Side-chain changes in a minibinder against an NlpE C-terminal OB domain protein

The target is an NlpE C-terminal OB domain-containing protein from Agarivorans, and the sequence used here may be just one domain of it. The binder is a helical miniprotein of 70 residues.

Target sequence: MIKLSATAMLIGSVLSLTACGEKPKVYSGRFIFGHEVREFIPCGRSALWWQADQDRVADLIEFYQLNTTEPYQAIYVQAEAKLLPAATDGYAQDYPAVLRLDKILDWQQAVPDSCNAPSS

Starting binder sequence: MTELERLQRLVNWYERVLGTYDEFIEKYKQELPPEEFEEYKREALIEKEEDRQIKEAYREALEEGQRQQQ

This is the structural model for those sequences.
């Protein structure tokens, strides 16, 4: 069962990484959206799976769709976000953690050179 | 950007997305147990058809807009 409801995991008081999530902070990085792909790669860091309420990213997604021309092309995004534990189902399982985007602060098509250096 | 240009870019976006479904289906055929893969594939093909319908709606709007410019 790949698709499984996160709501089934609403058992309170679990002291896993989920219960101890980090404080919100500002992340700057490469943003990629596509079929089964939702990557946020903080500058110089490993890729994370991003998630967000649809109303928080609707304008960003439209910008991405209108301004990219190749699969998996990245744009540059700055957002207030919270780091969450890695997902246990779905495509997000391939990532070390989930980044929940709470507020998009800025975006641009061009990725700054300082952000293009992947960790490996 | 004009509405026709916007519609063309959305058609192009969905065409690119539709072109990626088979590679993910093949990837998970190799990675998942058979029962999990069949469930994944069923859901993926539903999503693919939904994306195709969205693309077709944008394509039809684009064609109608182009006719109205004549």
């Amino acid at each position: 069962m790949i698709k499984l409801s996160a709501t089934a995991m609403l058992i309170g008081s679990v002291l896993s990484l989920t219960a101890c999530g980090e404080k919100p902070k500002v992340y700057s990085g490469r943003f990629i959206f596509g079929h089964e792909v939702r990557e946020f790669i903080p500058c110089g860091r490993s890729a994370l799976w991003w998630q967000a309420d649809q109303d928080r990213v609707a304008d960003l997604i439209e910008f991405y769709q209108l301004n990219t021309t190749e699969p998996y092309q990245a744009i540059y995004v700055q957002a207030e976000a919270k780091l969450l534990p890695a997902a246990t189902d779905g495509y997000a399982q391939d990532y070390p953690a989930v980044l929940r985007l709470d507020k998009i602060l800025d975006w641009q098509q061009a990725v700054p050179d300082s952000c293009n250096a992947p960790s490996s | 950007m004009t509405e026709l240009e916007r519609l063309q870019r959305l058609v192009n976006w969905y065409e690119r997305v539709l072109g990626t479904y088979d590679e993910f289906i093949e990837k998970y055929k190799q990675e998942l147990p058979p029962e999990e893969f069949e469930e994944y594939k069923r859901e993926a093909l539903i999503e693919k058809e939904e994306d195709r319908q969205i693309k077709e709606a944008y394509r039809e709007a684009l064609e109608e807009g182009q006719r109205q410019q004549q």

The site on the target includes a helical stretch bearing E62, Y64, Q65, L66 and N67, followed by a loop from T68 to Y72. It also takes in the strand residues F33 and G34, the loop residues H35 and E36, and the helical residues Y91 and D94. All structures and binding outcomes described here are computed, and none comes from an experiment.

The starting binder meets this surface mainly through its first helix. Binder R6, R9, L10 and W13 gather around the target's helical stretch, while R16, T20 and E23 follow the loop after it. Binder Y21 and F24 lie against target H35, and binder Y28 and Y40, the latter from the second helix, reach target Y91. Each step makes one swap in the running best, which at first is the starting design, and is judged against it.

Step 1. The swap of Y to F at position 14 is predicted to be neutral. In the binder's first helix, Y14 only grazes target Q65, and phenylalanine does the same. The tyrosine hydroxyl therefore seems to add little at this edge of the interface. A like-charge approach between binder E47 and target E36 also disappears, with no evident benefit. The starting design remains the running best.

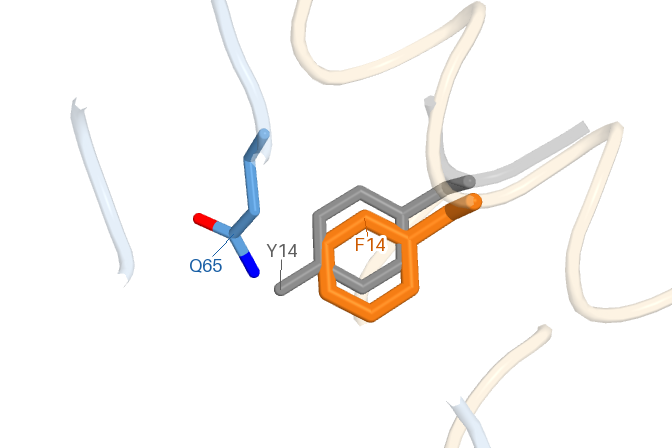
Y to F at binder position 14 is shown with target Q65, with the old side chain in gray, the new one in orange and target residues in blue. Only one of the repeated predictions is pictured each time, with dashes for its possible hydrogen bonds; only those that persist from model to model count as bonds in the text.

Step 2. Changing E to Y at position 47 is expected to reduce affinity. This glutamate, in the binder's second helix, lies close to target E36, and removing one of a pair of negative charges would ordinarily relieve repulsion. The tyrosine, however, finds no lasting partner on the target. The contacts do not explain the loss, and the swap is dropped.

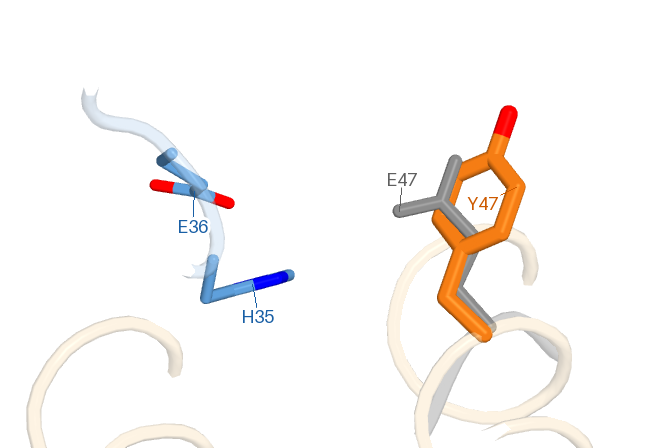
E to Y at binder position 47 is shown with target H35 and E36.

Step 3. With R to N at position 6, the design is far less likely to bind, by the model. Near the start of the first helix, R6 forms a salt bridge with target E62 and rests against target L66. The asparagine variant cannot be placed reliably on the target, so its contacts are unknown. A short, neutral side chain plausibly lacks the reach and charge needed here. Arginine stays.

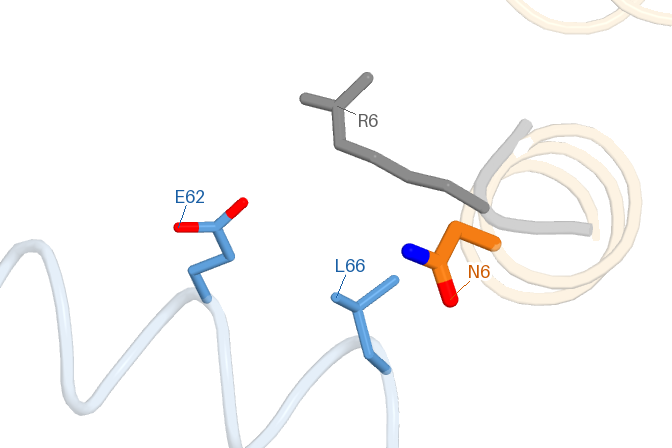
R to N at binder position 6 is shown with target E62 and L66.

Step 4. For E to I at position 39, predicted binding is essentially unchanged. Neither side chain at this second-helix position keeps up a contact with the target, which probably explains why trading a charge for a hydrocarbon matters so little. The starting design is retained.

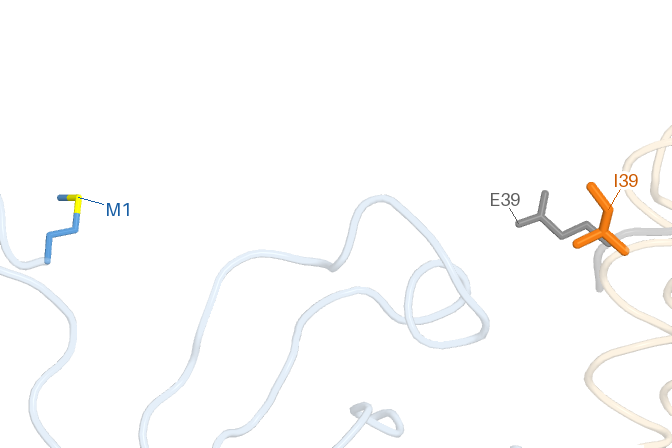
E to I at binder position 39 is shown with target M1.

Step 5. The swap of V to N at position 17 is expected to enhance affinity. Valine, in the middle of the first helix, merely brushes target H35. Asparagine lies against that residue and hydrogen-bonds to its backbone, something a hydrocarbon side chain cannot do. Binder T20 also gains a hydrogen bond to H35, while binder Y21 loses its own. The bond from binder E23 to target Y72 disappears, as does the approach of binder E47 to target E36. The new backbone bond is the likeliest source of the gain, and the N17 design becomes the running best.

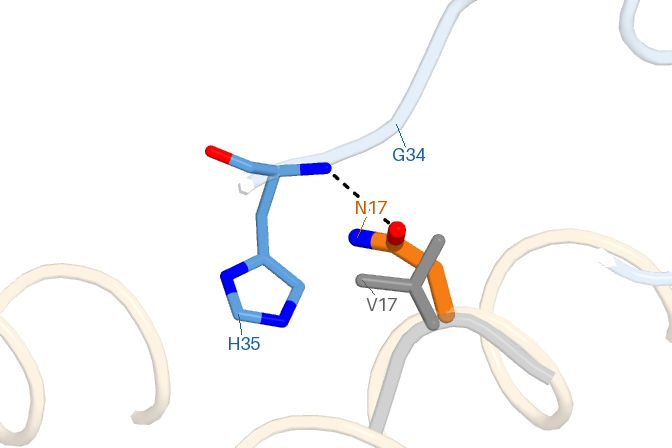
V to N at binder position 17 is shown with target G34 and H35.

Step 6. Predicted binding is reduced by W to Y at position 13. The tryptophan, in the first helix, presses against target F33 and Q65. Tyrosine keeps these neighbors and adds target Y64, and binder R16 gains a hydrogen bond to target T68, although binder E47 again nears target E36. The broad indole ring may cover this patch better than a smaller phenol ring does, even though the phenol touches more residues. W13 is kept.

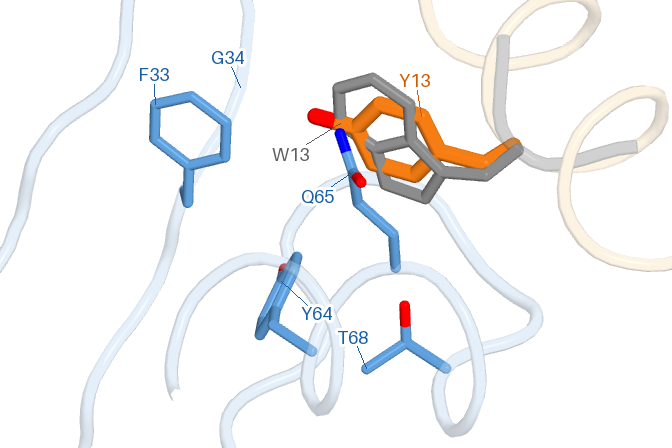
W to Y at binder position 13 is shown with target F33, G34, Y64, Q65 and T68.

Step 7. Replacing Y with V at position 21 leaves predicted binding about the same. Both side chains sit against target H35 from the first helix. Binder T20 loses its hydrogen bond to H35 and binder F24 loses contact with it, at no apparent net cost. In this background a small branched side chain seems able to stand in for the ring, but it offers no advantage and is not carried forward.

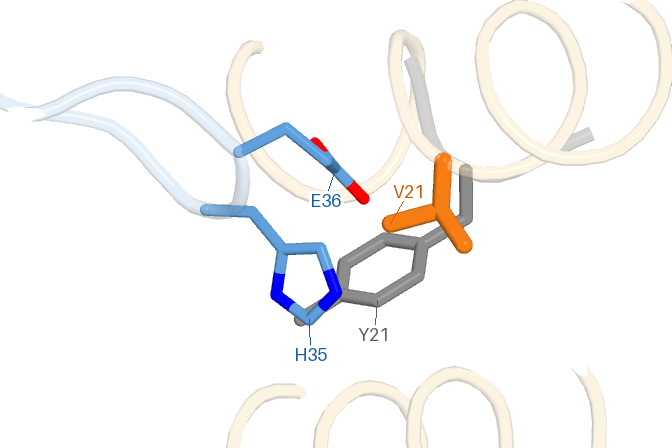
Y to V at binder position 21 is shown with target H35 and E36.

Step 8. The swap of R to E at position 9 is predicted to be deleterious. From the first helix, R9 lies along target L66 and donates a hydrogen bond to its backbone. Glutamate is shorter, cannot donate to a backbone carbonyl in its charged form, and makes only glancing contact with L66. Farther away, binder F24 parts from target Y72 and binder Y40 loses a hydrogen bond to target E36. The site appears to suit a long hydrogen-bond donor, and R9 remains.

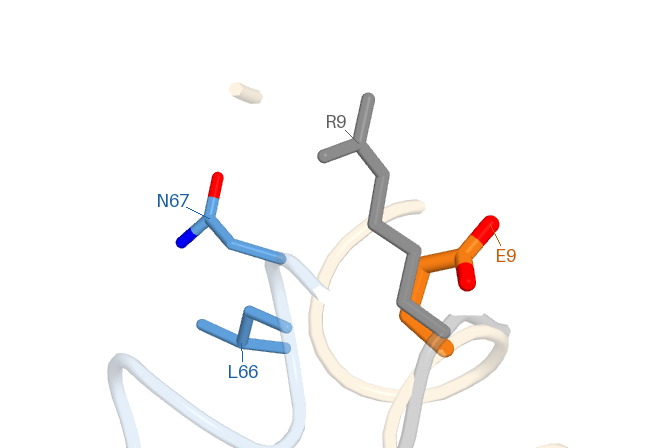
R to E at binder position 9 is shown with target L66 and N67.

Step 9. With A to S at position 44, predicted binding is improved. Alanine at this second-helix position has no persistent contact with the target, and serine just reaches target H35. The hydrogen bond to H35 also passes from binder T20 back to binder Y21. A small polar group may suit the surroundings of the histidine, though so faint a contact explains the gain only in part. The running best now carries N17 and S44.

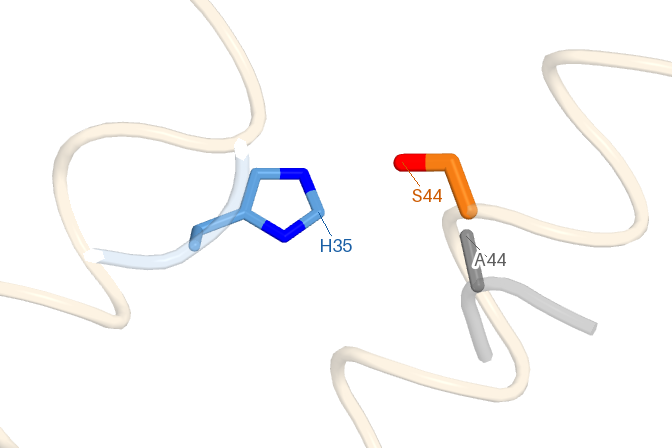
A to S at binder position 44 is shown with target H35.

Step 10. Changing F to I at position 24 makes the design more likely to bind, by the model. In the running best this first-helix phenylalanine touches target E36 and Y72, whereas isoleucine touches only E36. Binder Y28 comes to rest against target Y91, and binder T20 takes over the hydrogen bond to target H35 from binder Y21. Binder N17 keeps its backbone bond but no longer lies closely against H35. One reading is that the smaller side chain lets this end of the helix settle better on the target. I24 joins N17 and S44 in the running best.

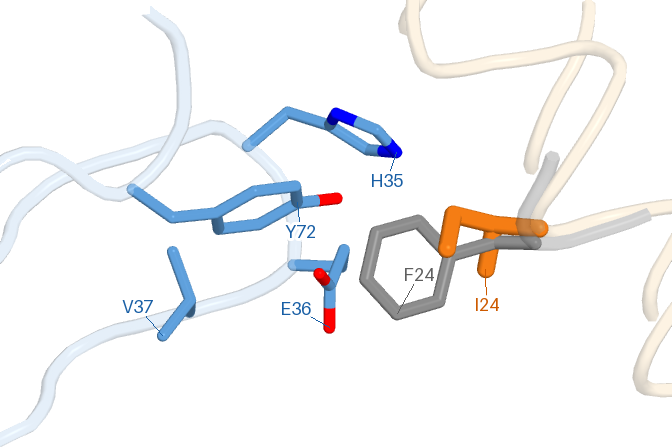
F to I at binder position 24 is shown with target H35, E36, V37 and Y72.

Step 11. The swap of Y to F at position 28 is expected to reduce affinity. Either ring, late in the first helix, lies against target Y91, so the contacts offer no explanation. The missing hydroxyl may be useful in a partly exposed position near target D94, but no specific bond supports that idea. Y28 is retained.

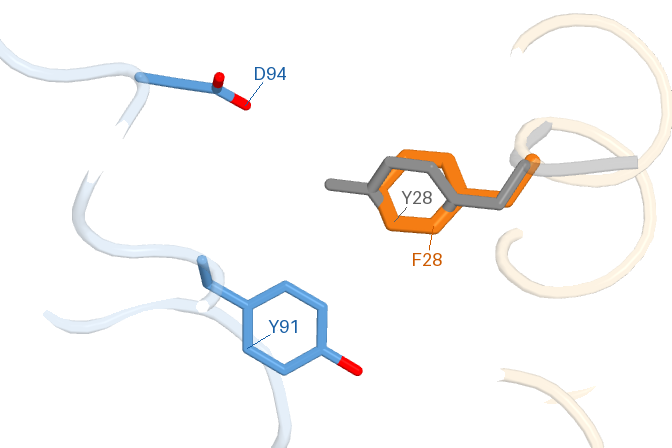
Y to F at binder position 28 is shown with target Y91 and D94.

Step 12. L to N at position 10 is predicted to be strongly deleterious. The leucine, in the first helix, nestles against target Q65 and L66, and without it the model finds no dependable binding arrangement. Asparagine is similar in size, so the likely problem is a polar amide in a place that calls for a nonpolar surface. The running best keeps L10.

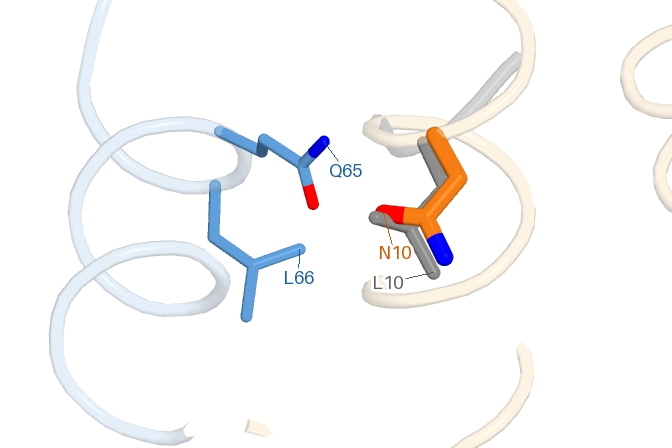
L to N at binder position 10 is shown with target Q65 and L66, with the variant superimposed on the earlier design's pose.

Step 13. Predicted binding is greatly reduced by I to Y at position 24. Where isoleucine touches only target E36, tyrosine also reaches target H35 and Y72 and hydrogen-bonds to the latter. Binder Y40 gains a hydrogen bond to E36 as well, but binder Y28 loses its hold on target Y91. That contact is also absent with phenylalanine just before step 10, which suggests that a ring here hinders the seating of the helix end despite its extra local contacts. I24 stays.

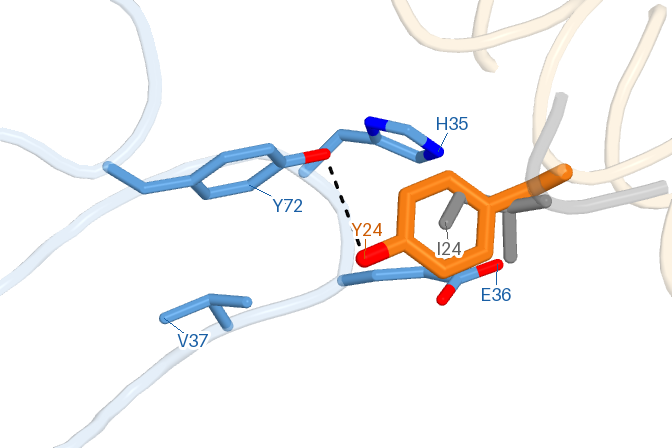
I to Y at binder position 24 is shown with target H35, E36, V37 and Y72.

Step 14. With Y to S at position 21, the design is much less likely to bind, by the model. Tyrosine leans on target H35, while serine leaves it and only skims target E36 and Y72. Binder T20 loses its hydrogen bond to H35, and binder R16 loses contact with target E70. New contacts, from binder W13 to target G34 and a salt bridge from binder K27 to target D94, do not compensate. Since valine is tolerated in step 7, albeit in an earlier background, serine may simply offer too little nonpolar surface to H35. The swap is discarded.

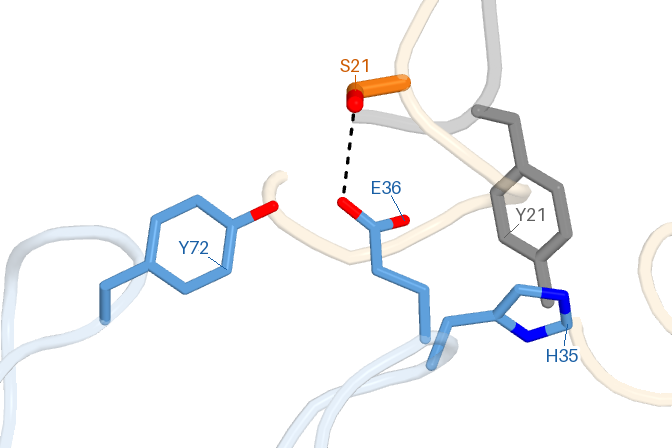
Y to S at binder position 21 is shown with target H35, E36 and Y72.

Step 15. The swap of R to Y at position 6 is expected to reduce affinity sharply. Tyrosine still lies against target L66, but it offers target E62 a neutral hydrogen bond in place of the salt bridge. Binder E47 also moves near the like charge of target E36. Together with step 3, this suggests that reaching E62 is not enough and that the positive charge matters. R6 is kept.

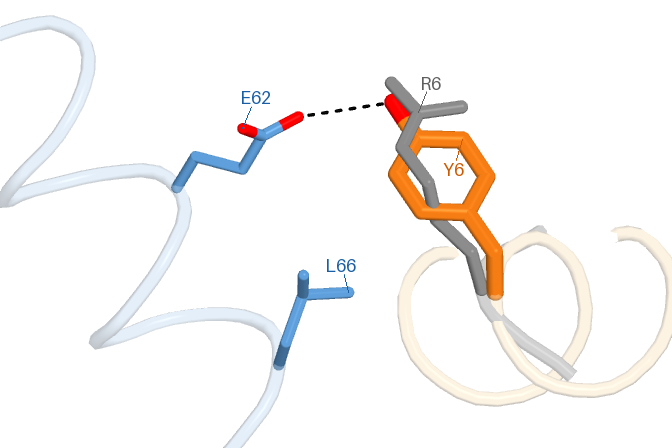
R to Y at binder position 6 is shown with target E62 and L66.

Step 16. Changing N to V at position 17, back to the starting residue, is predicted to be deleterious. The hydrogen bond to the backbone of target H35 gives way to a slight touch. Binder T20 loses its bond to H35 and binder R16 its bond to the backbone of target T69, while binder E23 regains one to target Y72. This largely mirrors step 5 and indicates that asparagine still contributes once S44 and I24 are present. N17 remains.

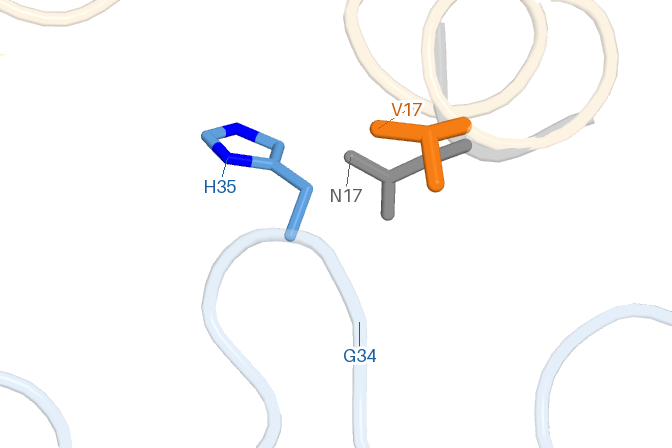
N to V at binder position 17 is shown with target G34 and H35.

Step 17. When R to N at position 6 is tried in the present running best, predicted binding is again greatly reduced. This time the complex can be modelled, and asparagine keeps the contact with target L66 but has no salt bridge to target E62. Binder R16 also loses its bond to the backbone of target T69, and binder T20 parts from target P71. The swaps adopted since step 3 do not appear to make the arginine dispensable, and it stays.

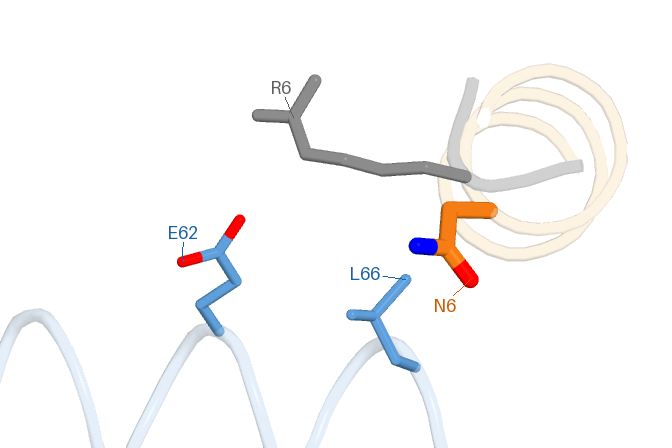
R to N at binder position 6 is shown with target E62 and L66.

Step 18. E to R at position 23 is predicted to be neutral. In the running best this first-helix glutamate has no sustained contact with the target, whereas arginine lies against target Y72 and hydrogen-bonds to it. An exposed interaction of this kind may barely repay the cost of ordering a flexible side chain and displacing water. The running best is unchanged.

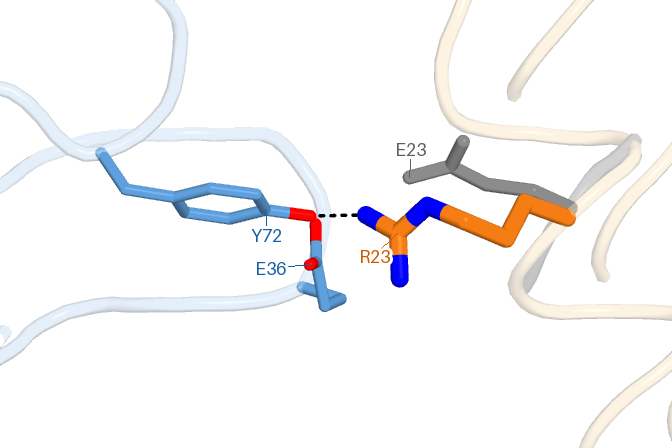
E to R at binder position 23 is shown with target E36 and Y72.

Step 19. After Y to F at position 21, the design is less likely to bind, by the model. Both rings rest against target H35, and no other contact changes. The hydroxyl can bond to H35 in some earlier designs, but it does not do so in the running best, and valine manages without it in step 7. The contacts thus leave this loss unexplained. Y21 is retained.

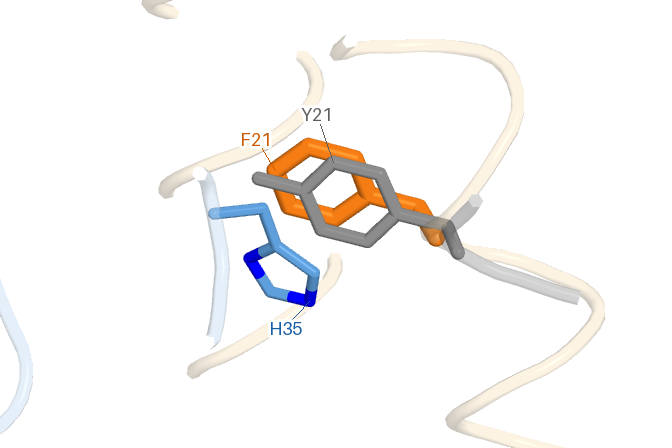
Y to F at binder position 21 is shown with target H35.

The best design overall is the one reached in step 10, with V to N at position 17, F to I at position 24 and A to S at position 44. Its interface is modelled with confidence, and its predicted binding is greatly improved over that of the starting design.

Final binder sequence: MTELERLQRLVNWYERNLGTYDEIIEKYKQELPPEEFEEYKRESLIEKEEDRQIKEAYREALEEGQRQQQ

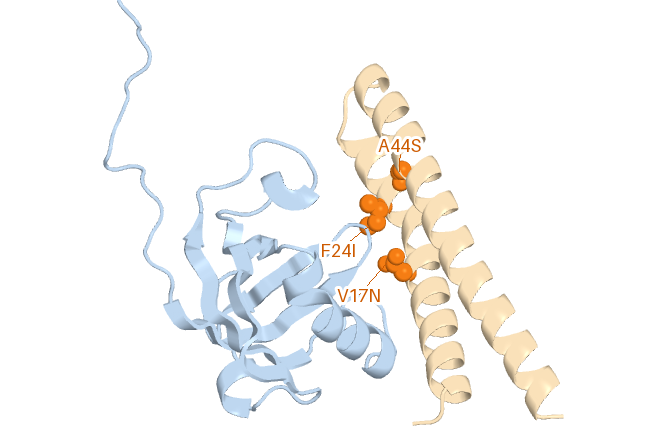
The whole final complex is shown with the target in pale blue, the binder in pale orange and the side chains that differ from the start as orange spheres.

Against this target, the predictions favor a binder whose first helix is anchored on the stretch from target E62 to L66. Binder position 6 calls for a long, positive side chain to pair with E62, position 9 for a long donor to the L66 backbone, and position 10 for a nonpolar residue against Q65 and L66. At position 13, tryptophan is preferred to tyrosine against target F33 and Q65. Binder R16 and T20 hold the target loop from T68 to Y72, and binder Y40 bonds to target Y91, although none of these is varied.

Around target H35, the predictions favor asparagine at binder position 17 to bond to the backbone, tyrosine at 21 (with valine tolerated in an earlier background) and serine at 44. Toward the end of the first helix they favor a compact, nonpolar isoleucine at 24 beside target E36, and tyrosine at 28 against target Y91. The swaps to avoid, by the model, are those that remove the charge at 6, reverse it at 9, make 10 polar, shrink 21 to serine or put an aromatic ring at 24, along with phenylalanine at 21 or 28 and tyrosine at 47. Added contacts with target Y72 bring no predicted gain in these steps.